# A minibinder against a Planktothrix DUF4198 protein

A phenylalanine sits on a loop just ahead of a β-strand in the DUF4198 domain-containing protein from Planktothrix. A 63-residue minibinder is modelled against this site, pairing its first strand with the target's.

Target sequence, possibly one domain of the protein: MMFKKIKFLQSSAMVWTGFLSGFIWANYSLISVNAEMIFGSGEGNGSFGLLSDFDGQYFSGQQQIGYEFIIHETVEVDQIDWNGQYFPEGQPLKDKFSLRIFKMVERVPEITPKIEVKLREVRQTKTNIERFSHPVFNYVGSVIPFQLEAGRYLLSIVNNTQGLTDDWLWMTTDPKTQLQDADLKIFFRDGDGLVWKSGLTGKMSFTIFGKPTSNSN

Starting binder: MKIVLPDKGVEIDIKGDTIILKNLVTGKVLEFPKSSFKNVKSDKGFNMKEIKKIVKQFLDDLE

The predicted pose of the binder on its target:
Amino acid sequence: MMFKKIKFLQSSAMVWTGFLSGFIWANYSLISVNAEMIFGSGEGNGSFGLLSDFDGQYFSGQQQIGYEFIIHETVEVDQIDWNGQYFPEGQPLKDKFSLRIFKMVERVPEITPKIEVKLREVRQTKTNIERFSHPVFNYVGSVIPFQLEAGRYLLSIVNNTQGLTDDWLWMTTDPKTQLQDADLKIFFRDGDGLVWKSGLTGKMSFTIFGKPTSNSN
Amino acid sequence: MKIVLPDKGVEIDIKGDTIILKNLVTGKVLEFPKSSFKNVKSDKGFNMKEIKKIVKQFLDDLE
Repeated sequence: MMFKKIKFLQSSAMVWTGFLSGFIWANYSLISVNAEMIFGSGEGNGSFGLLSDFDGQYFSGQQQIGYEFIIHETVEVDQIDWNGQYFPEGQPLKDKFSLRIFKMVERVPEITPKIEVKLREVRQTKTNIERFSHPVFNYVGSVIPFQLEAGRYLLSIVNNTQGLTDDWLWMTTDPKTQLQDADLKIFFRDGDGLVWKSGLTGKMSFTIFGKPTSNSN
Repeated sequence: MKIVLPDKGVEIDIKGDTIILKNLVTGKVLEFPKSSFKNVKSDKGFNMKEIKKIVKQFLDDLE
């Protein structure tokens, strides 16, 4: 039985060097975990961000953002990365992210999520990007694995900043840094159970990692 | 819909038939009807050229 790894996008980070824990008794080689990119829009280096927060205090109110993506073959997803920023102070607070995937039907996102992504861990690191003299953060979200069939979907990433001083922006990707292969749109709504509004032009920053399911003979 | 241009220090809120601009440094707030927004002149504290471009894009998309 033949098993193949498939890369969908050109990423310079194809090789992930495993990091030795604080103890090196095993005299083992570095174990590289190859996180294969299934879909990626790029880093959060765009000129604007969109409020994506259940409890926006500084920007007042709730806004949920979703962005289209396409899966070309059945995959198992195990990690989702994204970029965001805090405003007005630019300092991370207590995050509580909700990641949900909606099926697109005739270019309209469904109201109820197909998948409510279960996050195991979210690791936050600063990127080398700043906007308004505040760092843009990368989030590495390891997830309880799930399958997606080939299709068109909407990924929604919404923080709950819990009425604290800062709100969270989901940062866009500058279209000049990545070729656009499809006509993918941004959608927004004011809360759960509401209809998604508009297909807006733009790119939200995220990457989905995982592996294709085995093609059976 | 709330859009933030961090490097310009401005929030744009397209809310029904109203466009609300907020200067994130000074806190200055301006409101305009959507129908009259294209006629808005320069204002101290807002880069109206870039703001109009972004607003036009999103209004066209919302149509």

That phenylalanine is the target's F48, and beside it target G49 and L51 form backbone hydrogen bonds with binder V4 and K2. All structures and effects here come from computation rather than experiment. Each mutant carries edits to the binder and is compared with the baseline, the best design so far.

## I3L and L24F

I3, on strand 1, lies against target F48 and L50, while loop residue L24 touches target Y58, F59 and F87. Together, I3L and L24F are predicted to favor binding, and both enter the baseline. L3 keeps the same partners, F24 meets target F87 and F132, and binder E11 gains a hydrogen bond to target Y58. A ring may suit this aromatic patch, though neither edit is tested alone.

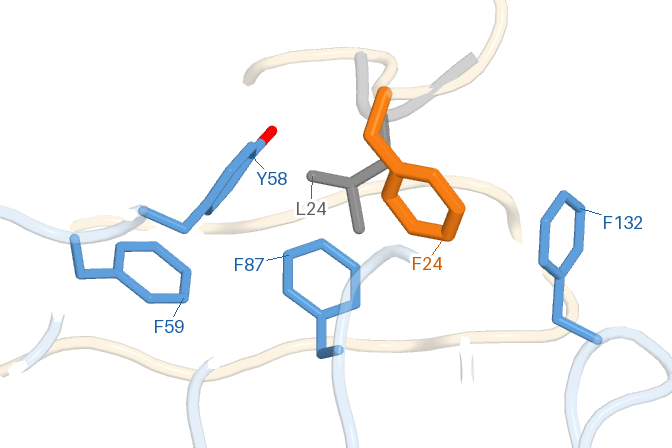
L24F is shown with the old side chain gray, the new one orange, and target Y58, F59, F87 and F132 blue. The close-ups each come from a single predicted structure, whose polar contacts are dashed; the discussion ignores those that don't recur across predictions.

## D61E

Loop residue D61 touches target L200 and hydrogen-bonds to the backbone and side chain of T201. The prediction is that D61E leaves binding about unchanged, so the baseline stands. E61 retains a bond to T201 and forms a salt bridge with target K185, perhaps offsetting the contacts it gives up.

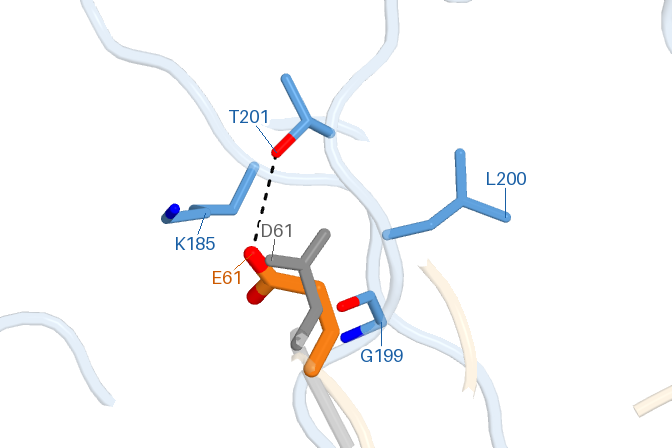
D61E appears beside target K185, L200 and T201.

## E50R and D61S

E50, on helix 2, has no steady target partner, whereas D61 bonds to target T201. For E50R with D61S, the computed verdict is strongly destabilizing for binding. The mutant cannot be placed reliably, so contacts cannot distinguish the charge reversal from the shortened side chain.

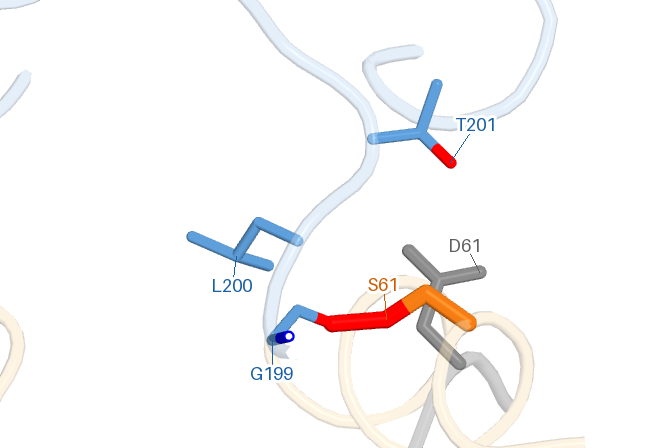
D61S appears beside target G199, L200 and T201.

## L3Q and E11D

L3 touches target F48 and L50, and E11, on strand 2, meets target Y58 and F59. Swapped into the baseline, L3Q and E11D are predicted to impair binding severely. No dependable arrangement emerges. Glutamine may be too polar for its hydrophobic neighbors, and aspartate too short to bond with Y58.

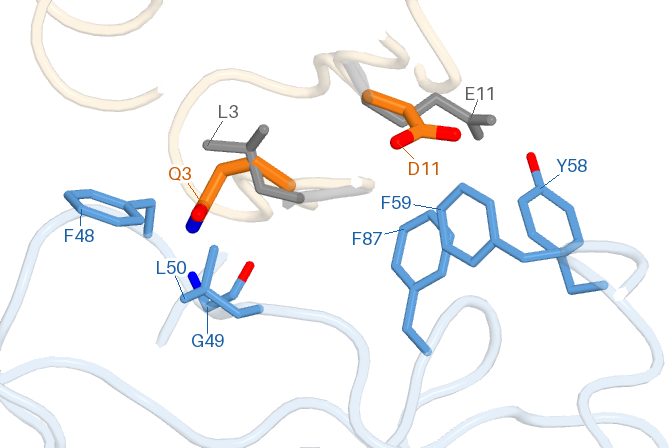
L3Q and E11D are laid onto the baseline pose near target F48, L50, Y58 and F59.

## K2E and L3T

K2 rests against target L51 and F59 and bonds through its backbone to L51 and Q63; L3 adjoins target F48 and L50. K2E and L3T within this strand are predicted to disfavor binding strongly. The binder's position becomes uncertain. Reversing a charge while shrinking a nonpolar side chain could unsettle the strand pairing.

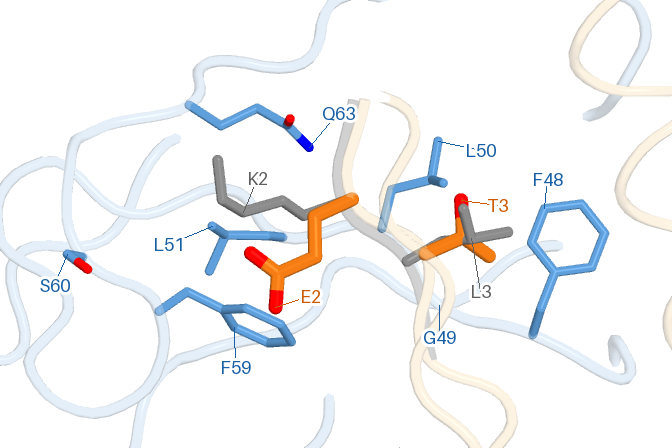
K2E and L3T are laid onto the baseline pose near target F48, L50, L51 and F59.

## K2E and F24Y

K2 pairs with target L51, and F24 contacts target F87 and F132. The expectation is that K2E with F24Y greatly weakens binding. No trustworthy complex results. Suspicion falls on K2E, shared with the previous mutant, but burying a tyrosine hydroxyl could also be costly.

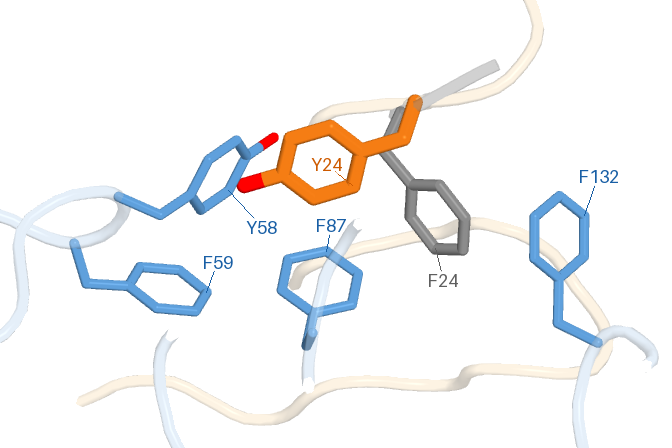
F24Y is laid onto the baseline pose among target Y58, F59, F87 and F132.

## L3I and F58L

L3 meets target F48 and L50, while F58 reaches from helix 2 to target F48 and L200. The change is L3I with F58L, and the modelled verdict is strongly destabilizing for binding. I3 keeps its partners, but L58 loses F48, and the bonds from binder K2 and E11 to target L51 and Y58 disappear. The missing ring is a plausible cause, although the return to isoleucine may contribute.

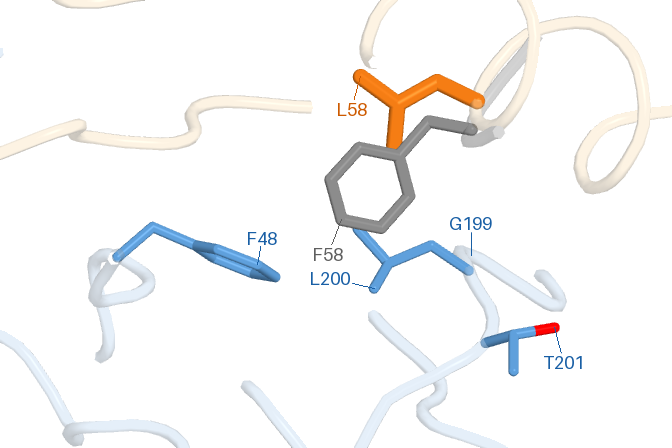
F58L is drawn with target F48, G199 and L200.

## M1Y

M1 begins strand 1 against target F188 and L200. Introduced into the baseline, M1Y sharply impairs predicted binding. The mutant has no reliable placement to inspect, but a rigid, bulky ring probably fits poorly where flexible methionine can adapt.

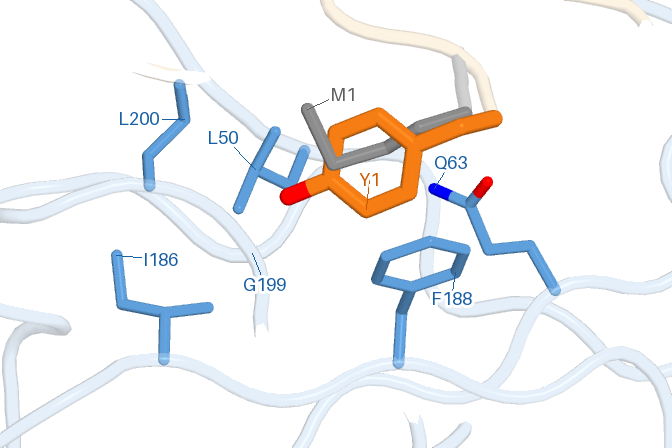
M1Y is drawn with target L50, F188 and L200.

## F58M

Binder F58 spans target F48 and L200. F58M on its own is predicted to disfavor binding strongly. Methionine only grazes target G199 and L200, and the bonds to target L51 and Y58 vanish again. This suggests that hydrophobicity is insufficient here, and that a ring against F48 helps seat the whole binder.

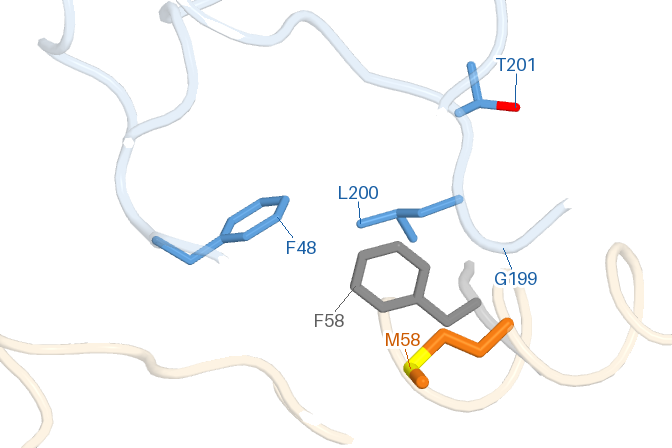
F58M is shown near target F48, G199 and L200.

## Q57E and D61A

Q57, on helix 2, touches target T201, to which D61 hydrogen-bonds. The prediction is that Q57E with D61A weakens binding. E57 merely brushes target L200 and T201, A61 lies against target S198 and G199, and binder F58 loses target F48. Losing the hold on T201 may let the helix drift.

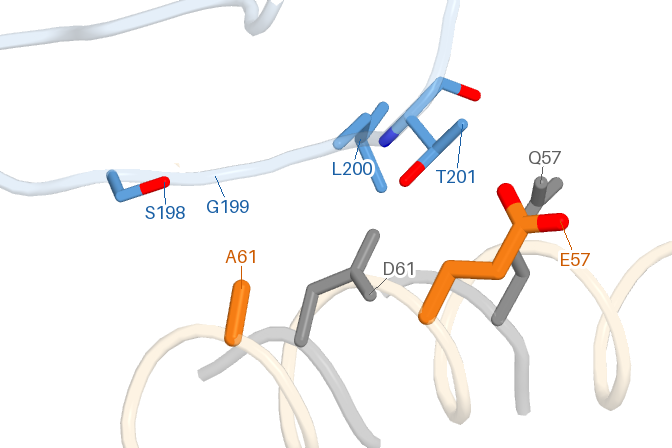
Q57E and D61A are shown along target S198, G199, L200 and T201.

## L5D and F58L

L5, on strand 1, shares target F48 with binder F58. For L5D with F58L, the computed verdict is severely destabilizing for binding. No credible binding geometry is found. The pair puts a charge beside F48 and removes a ring, probably spoiling the nonpolar cluster.

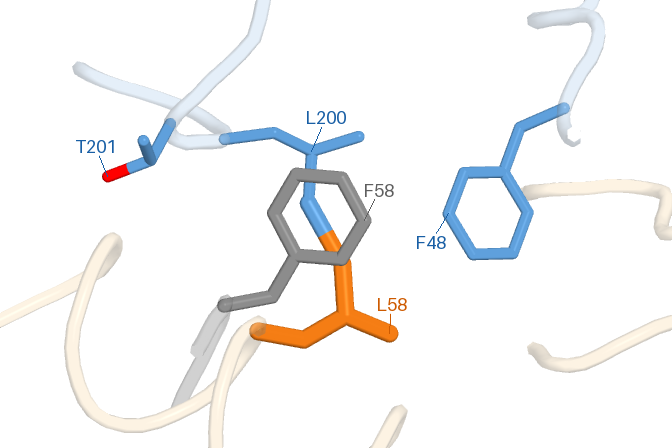
F58L appears with target F48, L200 and T201.

## D7P and E50R

Loop residue D7 forms a salt bridge with target R131 and a hydrogen bond to the backbone of F132; E50 has no lasting target contact. Placed in the baseline, D7P and E50R are expected to impair binding greatly. The complex is too uncertain to interpret. Proline cannot supply either polar interaction, but E50R, present in an earlier poor mutant, may also be responsible.

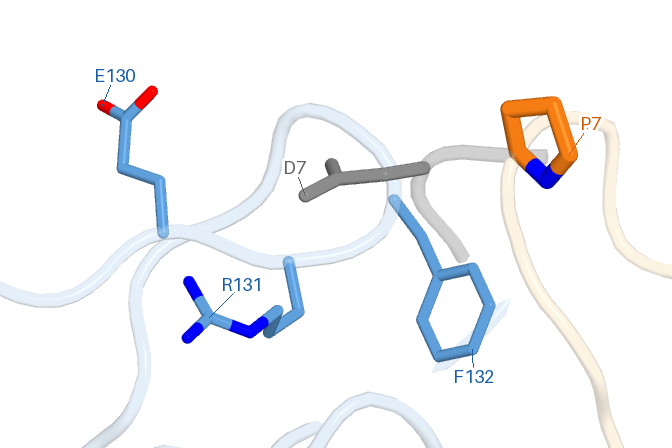
D7P appears with target E130, R131 and F132.

## G9P

G9 lies in a loop and makes no persistent contact with the target. G9P is predicted to favor binding and joins the baseline. The proline settles against target F132, adding nonpolar contact and possibly stiffening the loop in a useful shape.

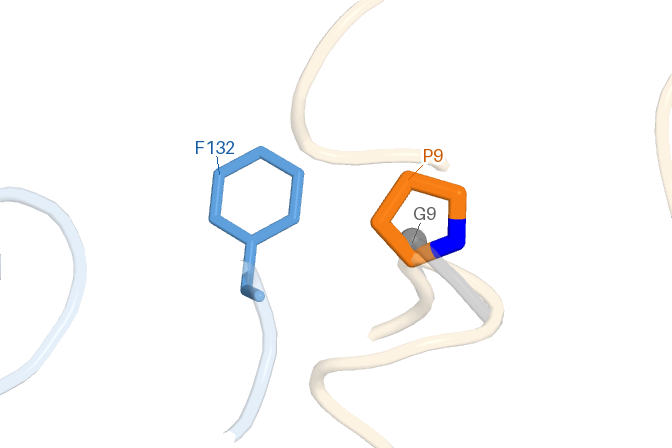
G9P is shown beside target F132.

## P6L and F24L

Loop residue P6 leans on target R131, and F24 on target F87 and F132. The expectation is that P6L with F24L weakens binding. The binder shifts: L6 only skims F132, L24 meets target F59, and binder D7 loses R131 and F132. The proline, the aromatic ring or both may keep these loops aligned.

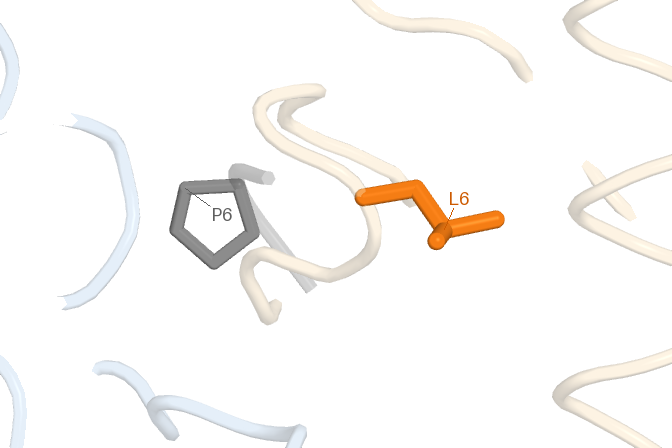
P6L is shown with the old binder laid onto the new pose.

## D43A and I54V

Loop residue D43 has no steady target partner, while I54, on helix 2, touches target F48. The change is D43A with I54V, and the modelled verdict is stabilizing for binding, so both are carried forward. V54 still touches F48, A43 gains no partner, and binder E11 adds contact with target F87. These contacts do not clearly explain the gain.

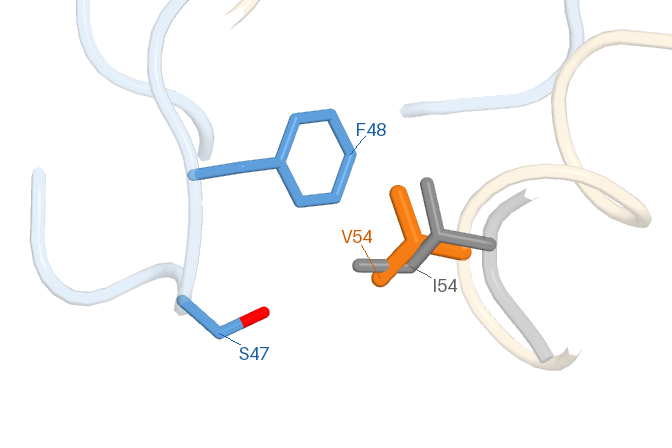
I54V is drawn beside target S47 and F48.

## F58L and D61A

F58 still meets target F48 and L200, but D61 has no steady contact in this baseline. Swapped in together, F58L and D61A greatly impair predicted binding. L58 moves to target F188 and G199, A61 touches target S198, and binder D7 and E11 lose their hydrogen bonds to target F132 and Y58. As with F58M, leaving F48 seems to disturb distant contacts.

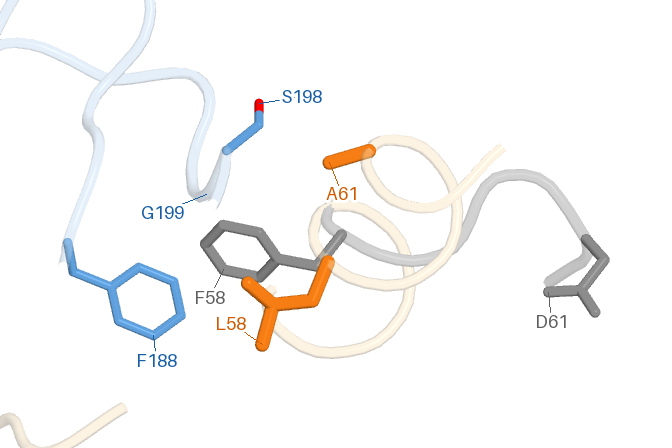
F58L and D61A appear near target F188, S198 and G199, with the old binder laid onto the new pose.

## The resulting design

The best design carries I3L, G9P, L24F, D43A and I54V. It is predicted to bind far better than the start, with a confidently modelled interface.

Final binder: MKLVLPDKPVEIDIKGDTIILKNFVTGKVLEFPKSSFKNVKSAKGFNMKEIKKVVKQFLDDLE

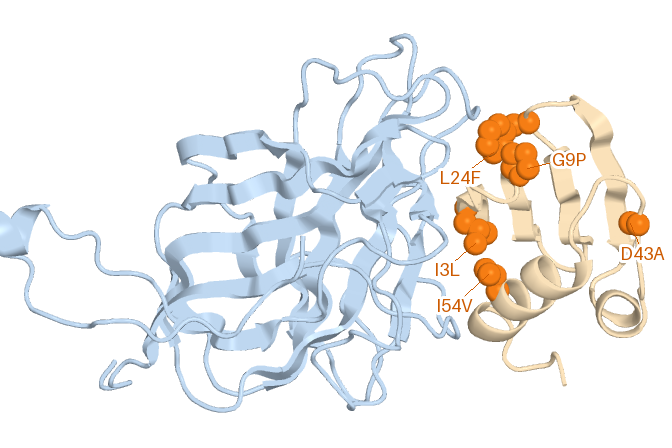
The whole complex shows the target in pale blue, the binder in pale orange and the changed side chains as orange spheres.

## What this target wants

The predictions favor a first strand that pairs with target G49 and L51, with flexible methionine at binder position 1, lysine at 2 and nonpolar side chains at 3 to 5. Target F48 is surrounded by binder L3, L5, V54 and F58, and every mutant lacking phenylalanine at 58 fares much worse.

At the patch formed by target Y58, F59, F87 and F132, the favored binder offers proline at 9, a hydrogen-bonding glutamate at 11 and phenylalanine at 24. It also keeps P6 and D7 beside target R131, while position 61 accepts either acidic residue.

The predictions argue most directly against tyrosine at 1 and methionine at 58. Polar or acidic replacements in strand 1, leucine at 58 and arginine at 50 also look unfavorable, although that evidence comes only from paired edits.